Student: How does a binder cover a largely hydrophobic patch of helices while satisfying the polar and charged groups around it? Our target is a carboxymuconolactone decarboxylase family protein from Bacteroidota.

Its sequence is: MFFKIGIFERDVLTYAQRELVTISVISAIGDAEPMLQSHLGISLKVGWKPEQLTEFVSVVSSTINKEKSSAVKTVLNEVLKNNPK

The starting 68-residue minibinder is: SEKIEEVNQAVAIVVKFLKKIKENGNPDILDEDFVDTIIDMFDEADGDGDEDELKEKLKKILKFLKEN

Co-folded model of the target and the binder:
Amino acid sequence: MFFKIGIFERDVLTYAQRELVTISVISAIGDAEPMLQSHLGISLKVGWKPEQLTEFVSVVSSTINKEKSSAVKTVLNEVLKNNPK
Amino acid sequence: SEKIEEVNQAVAIVVKFLKKIKENGNPDILDEDFVDTIIDMFDEADGDGDEDELKEKLKKILKFLKEN
């Protein structure tokens, strides 16, 4: 019944919404740093702000194990250095 | 390697982050109806523990993303 609400019947995810789910899935899977780096870069291009991606990493750190979350943090730091916007 | 744990973690990340965006009043790139719908869908699954139900929810999300 929940899936009959209009968002699934008439909606197209924005690129920003799609990237959010993508980076969340990649972060939870782990061990996919090149893919994560690419999609964090795309996230900036589709309108996510650096401050929002920093908050995303904070959420990841509170949700999954330290090894995976540290890798996500490291990849974001590289993306932000290489994408000055 | 249990894919259900990774699915649950991905869902938890999405829901928790969307709640923060909504609380901060900064939804300028996210549709508020989308945010509320995603949060409600995952909150209804909270505490169920049913492996098949969690797997079905992830499949629906992935299918939705793939089609859009």
């Amino acid at each position: 019944m929940f899936f009959k609400i209009g968002i699934f019947e008439r909606d197209v995810l924005t690129y920003a919404q799609r990237e959010l789910v993508t980076i969340s899935v990649i972060s939870a899977i782990g061990d996919a740093e090149p893919m994560l780096q690419s999609h964090l870069g795309i996230s900036l291009k589709v309108g996510w702000k650096p401050e929002q991606l920093t908050e995303f990493v904070s959420v990841v750190s509170s949700t999954i194990n330290k090894e995976k979350s540290s890798a996500v943090k490291t990849v974001l730091n590289e993306v932000l250095k290489n994408n000055p916007k | 390697s249990e894919k259900i744990e990774e699915v649950n973690q991905a869902v938890a990340i999405v829901v928790k982050f969307l709640k923060k965006i909504k609380e901060n009043g900064n939804p300028d790139i996210l549709d508020e109806d989308f945010v509320d719908t995603i949060i409600d869908m995952f909150d209804e699954a909270d505490g169920d523990g049913d492996e098949d139900e969690l797997k079905e929810k992830l499949k629906k999300i992935l299918k939705f993303l793939k089609e859009n």

Tutor: It starts by using mainly its first helix and the following loop. Every structure and outcome we discuss is computed, not measured.

Student: With arginine in place of Lys16 and tryptophan in place of Phe34, would predicted binding strengthen?

Tutor: Yes, it is predicted to strengthen, and both mutations carry forward. In helix 1, Arg16 trades packing on the target's Val59 for hydrogen bonds to its Thr63 and Ser62 backbone. In helix 2, Trp34 still meets target Leu13 and Gln17, while the backbone of binder Asp31 gains a hydrogen bond to that glutamine. Neither mutation earns the credit alone.

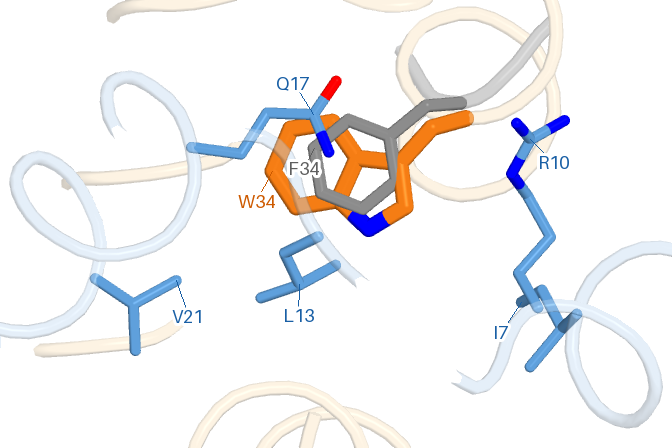
Tryptophan (orange) in place of Phe34 (gray), with target residues including Leu13 and Gln17 (blue). These views use one predicted model apiece and draw its polar contacts as dashes; some don't hold up in repeat predictions, and the text doesn't count them.

Student: True or false: alanine in place of Leu30 and phenylalanine in place of Leu62 would boost predicted affinity.

Tutor: False; predicted affinity falls sharply. Alanine seems too short to reach target Gln17 and Trp48, and the loop's backbone bond to Gln17 disappears. Phe62, in helix 3, adds contact with target Val21 without rescuing the design.

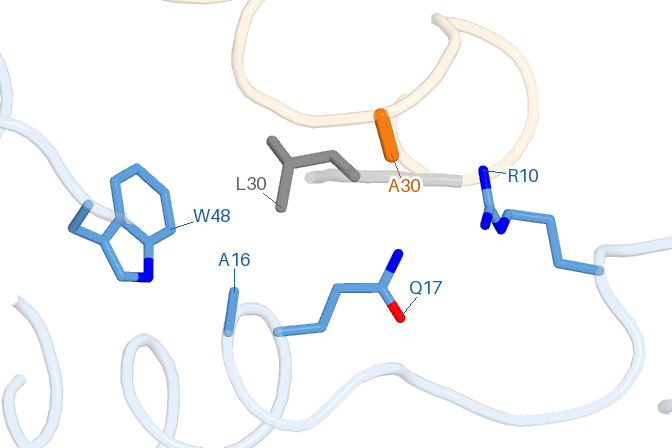
Alanine in place of Leu30, with target Gln17 and Trp48.

Student: Should aspartate in place of Asn26 and tyrosine in place of Trp34 give worse modelled binding than the running best?

Tutor: Yes, modelled binding is worse. Tyr34 loses target Leu13, the binder shifts, and the backbone bond to target Gln17 breaks, although binder Glu6 gains a salt bridge to target Lys68. Loop position 26 makes no lasting contact either way.

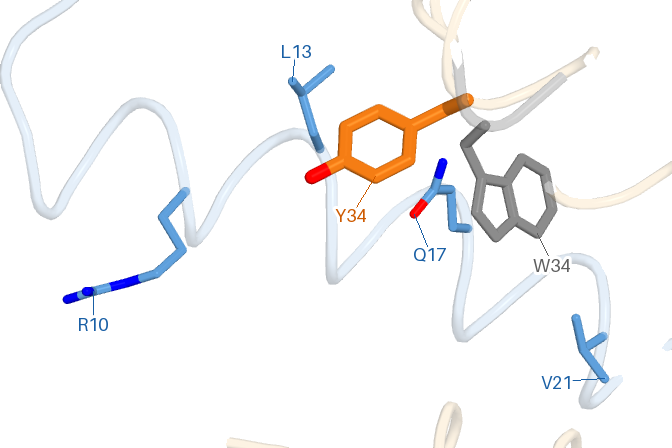
Tyrosine in place of Trp34, with target Leu13 and Gln17.

Student: Should asparagine in place of Gln9, again with tyrosine in place of Trp34, enter affinity maturation?

Tutor: No; they undermine predicted binding. Asn9 still touches target Ile64, while Tyr34 again loses target Leu13. Suspicion falls on the shared tyrosine, though neither design isolates it.

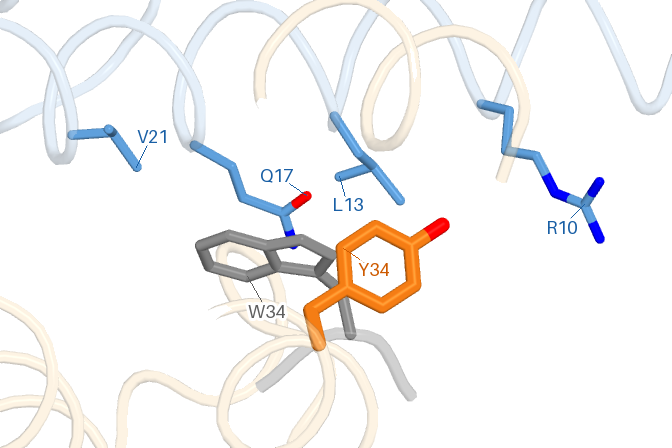
Tyrosine in place of Trp34, with target Leu13, Gln17 and Val21.

Student: Would leucine in place of Ala12, serine in place of Lys20 and glutamate in place of Asp31 strengthen computed binding?

Tutor: Yes, computed binding strengthens, and all three join the running best. The longer Leu12 and Glu31 settle against target Thr63 and Leu13, respectively. Ser20 hydrogen-bonds to target Glu55, giving up a salt bridge there and contact with target Val59. The added packing may outweigh those losses.

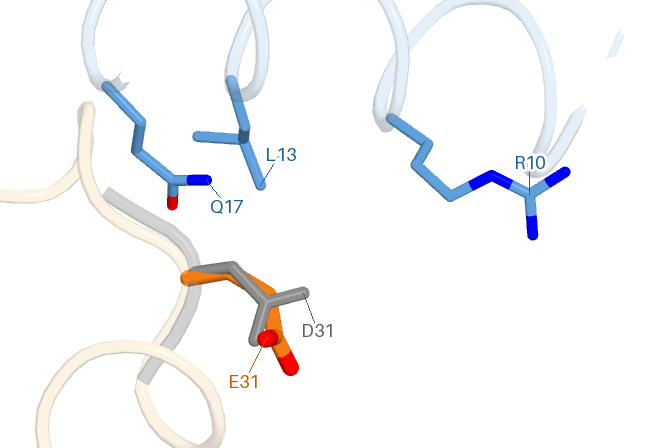
Glutamate in place of Asp31, with target Arg10, Leu13 and Gln17.

Student: True or false: methionine in place of Gln9, tyrosine in place of Ala10 and arginine in place of Ile21 would raise expected affinity.

Tutor: False; expected affinity drops. Met9 adds target Thr63, and Arg21 forms a salt bridge with target Glu55, which loses its packing against binder Ser20. Tyr10 may be too bulky against target Ser24 and Val25, but the contacts leave the cause open.

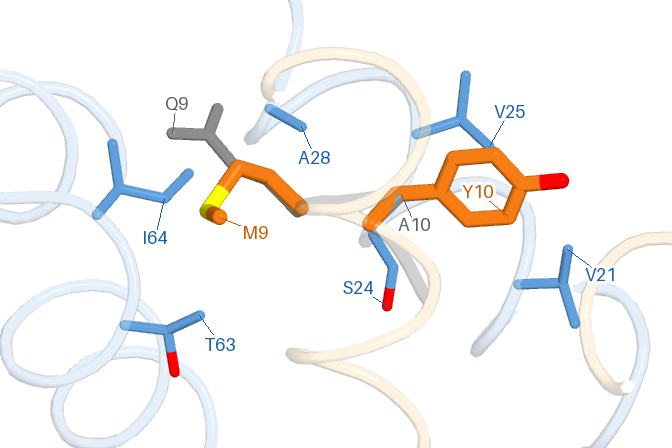
Tyrosine in place of Ala10 and methionine in place of Gln9, with target Ser24, Val25 and Ile64.

Student: Should glutamine in place of Ile29, aspartate in place of Leu30 and glycine in place of Leu65 worsen predicted binding?

Tutor: Yes, it is predicted to be far worse. The binder shifts, and both loop residues let go of the target's Ala16, Gln17, Gly47 and Trp48 patch. Polar side chains probably cover it poorly. Gly65 gains a backbone hydrogen bond to target Thr14, but glycine may also loosen helix 3.

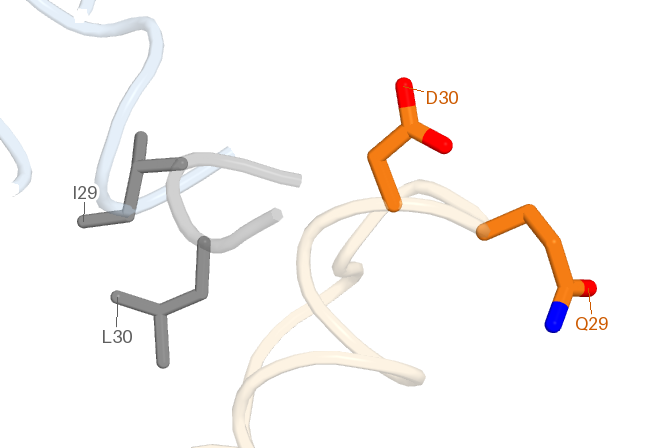
Glutamine in place of Ile29 and aspartate in place of Leu30, with the old binder overlaid on the new pose.

Student: Do arginine in place of Glu2, threonine in place of Ile13 and arginine in place of Ser20 belong in affinity maturation?

Tutor: Yes; together they boost predicted binding and carry forward. Thr13 stays against target Ser24 and Phe56, loses Val60, and hydrogen-bonds to Thr63 as binder Arg16 gives up that bond. Arg20 spans target Val59, pairs with Glu55 and hydrogen-bonds to Ser58. Both plausibly suit a surface mixing polar and hydrophobic groups. Arg2 finds no stable partner.

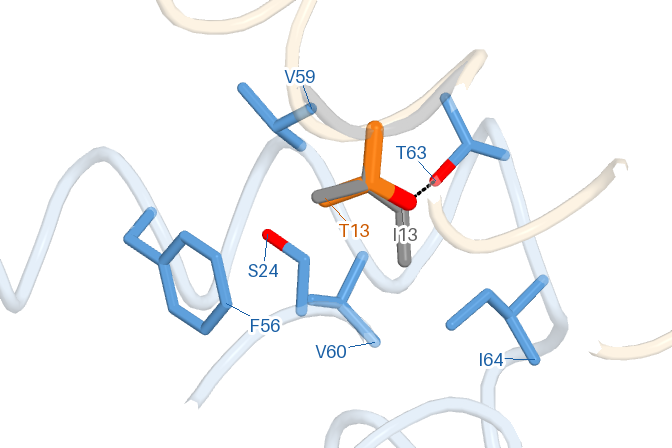
Threonine in place of Ile13, with target Ser24, Phe56 and Thr63.

Student: With glutamate in place of Arg16 and tyrosine in place of Trp34, would modelled binding get stronger?

Tutor: No, modelled binding weakens greatly. Glu16 adds target Val59 and Tyr34 adds target Leu13 and Val21, yet target Gln17 loses binder Leu30's packing and Glu31's backbone bond. That loop attachment may matter more than extra contacts.

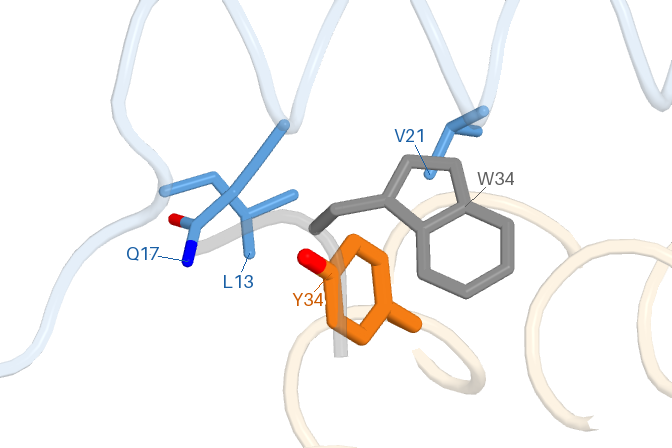
Tyrosine in place of Trp34, with the old binder overlaid on the new pose beside target Leu13, Gln17 and Val21.

Student: True or false: methionine in place of Ile29 and glycine in place of Glu31 would boost computed affinity.

Tutor: False; computed affinity falls steeply. Met29 loses target Ala16. Gly31 forfeits a salt bridge to target Arg10 and the backbone bond to Gln17, perhaps because glycine makes the loop too flexible.

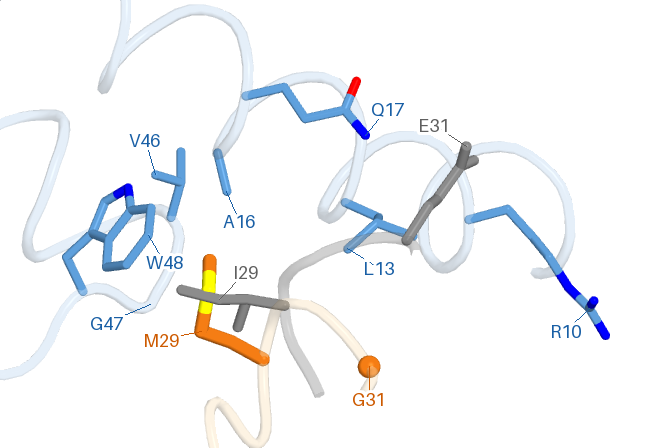
Methionine in place of Ile29 and glycine in place of Glu31, with target Arg10, Gln17 and Trp48.

Student: Is a design with glutamate in place of Arg16, aspartate in place of Asn26 and leucine in place of Ile29 expected to bind worse?

Tutor: Yes, the prediction is much worse. Glu16 adds target Val59 and Asp26 stays unengaged, but the binder shifts, detaching Leu29 and Leu30 from target Trp48 and breaking the backbone bond to Gln17. New contacts with target Val21 and Val25 apparently cannot compensate.

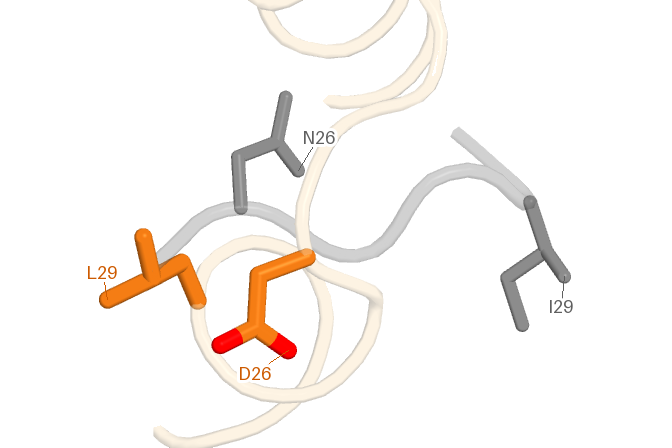
Leucine in place of Ile29 and aspartate in place of Asn26, with the old binder overlaid on the new pose.

Student: Should isoleucine in place of Glu6, aspartate in place of Asn26 and aspartate in place of Glu31 enter affinity maturation?

Tutor: They are optional; predicted binding stays about level, so the running best stands. Ile6 retains contact with target Ala28 and Ile29. Asp31 loses packing and the salt bridge to target Arg10 but preserves the backbone bond to Gln17, suggesting that bond matters more.

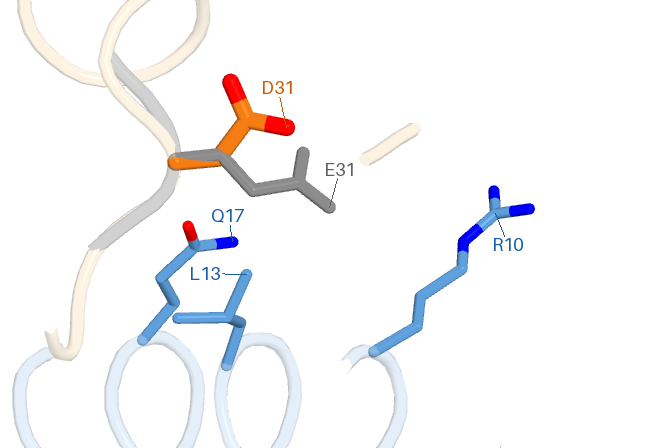
Aspartate in place of Glu31, with target Arg10, Leu13 and Gln17.

Student: Would leucine in place of both Ile21 and Ile29, with tyrosine in place of Trp34, strengthen predicted binding?

Tutor: No, it is predicted to weaken. Leu21 moves from target Gln52 to Trp48, while Leu29 and Tyr34 keep the same partners. The contacts do not explain this loss.

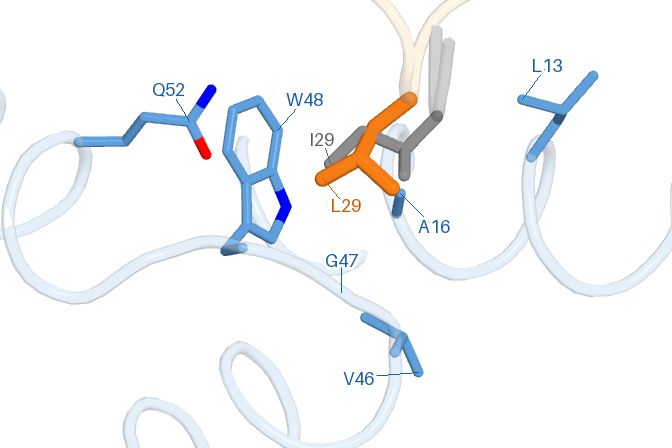
Leucine in place of Ile29, with target Ala16, Gly47 and Trp48.

Student: True or false: alanine in place of Phe17, leucine in place of Ile29 and tyrosine in place of Trp34 would raise modelled affinity.

Tutor: False; modelled affinity plunges, and no reliable bound arrangement emerges. In the running best, Phe17 nestles among target Leu20, Trp48, Phe56 and Val59. Removing its ring probably empties the interface's hydrophobic centre, though the other mutations may contribute.

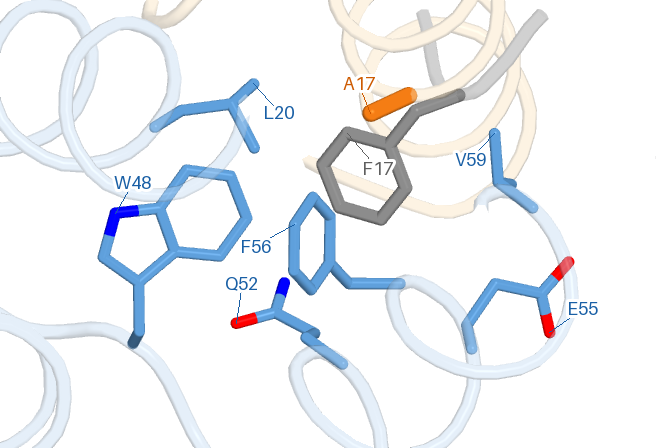
Alanine in place of Phe17, with target Leu20, Trp48 and Phe56.

Student: Should tryptophan in place of Glu6, tyrosine in place of Gln9 and lysine in place of Asn24 worsen expected binding?

Tutor: Yes, expected binding is far worse. Trp6 adds target Val25, Tyr9 keeps target Ile64, and Lys24 pairs with target Glu55. However, binder Ala10 loses target Ser24, and target Thr63 loses binder Leu12's packing and Thr13's hydrogen bond, bonding to Arg16 instead. The large rings may unseat helix 1.

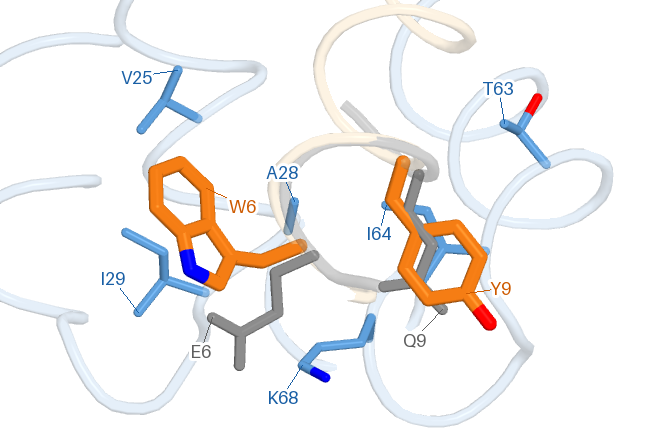
Tryptophan in place of Glu6 and tyrosine in place of Gln9, with target Val25, Ala28 and Ile64.

Student: Do asparagine in place of Arg20, methionine in place of Ile29 and tyrosine in place of Glu31 belong in affinity maturation?

Tutor: No; they severely undermine predicted binding. Asn20 hydrogen-bonds to target Glu55 but loses the salt bridge and the reach to Ser58 and Val59. The binder shifts, Met29 touches only target Gln17, and binder Leu30 and Tyr31 disengage, so both helix and loop probably suffer.

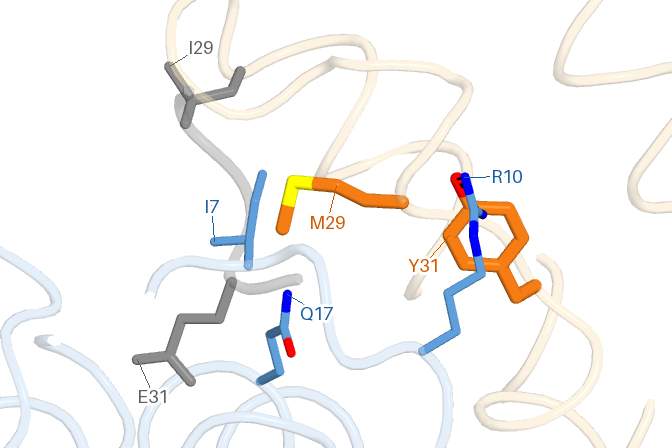
Methionine in place of Ile29 and tyrosine in place of Glu31, with the old binder overlaid on the new pose beside target Arg10 and Gln17.

Student: Which design is best overall?

Tutor: The one carrying Arg2, Leu12, Thr13, Arg16, Arg20, Glu31 and Trp34. It is predicted to bind far better than the start, with a confidently modelled interface.

Its sequence is: SRKIEEVNQAVLTVVRFLKRIKENGNPDILEEDWVDTIIDMFDEADGDGDEDELKEKLKKILKFLKEN

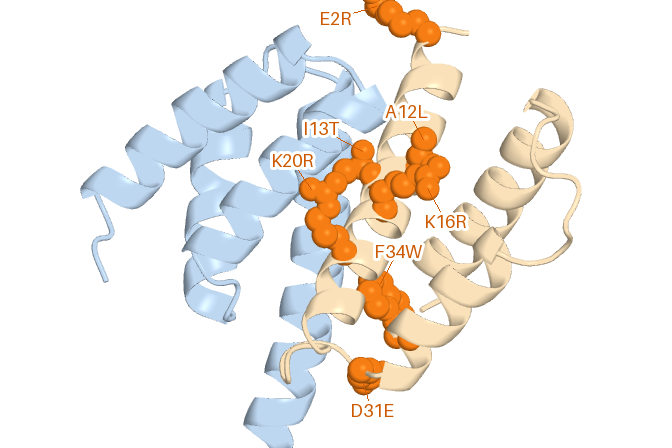
The final complex, with the target pale blue, the binder pale orange and changed side chains as orange spheres.

Student: What does this target want from a binder?

Tutor: The predictions favor an aromatic Phe17 in the hydrophobic centre and a loop whose Ile29 and Leu30 cover target Trp48. They favor glutamate or aspartate at binder position 31, with its backbone bonded to target Gln17, and tryptophan at 34. Along helix 1, they favor a small Ala10, Leu12, Thr13 and Arg16 around target Thr63, and a long, positive Arg20 facing target Glu55.

They disfavor designs with short or polar replacements at binder positions 29 and 30, glycine or tyrosine at 31, tyrosine at 34, glutamate at 16, or large rings at 6, 9 and 10. Even leucine or methionine at 29 appears only in poorer designs. Because the mutations come in groups, each preference remains an inference.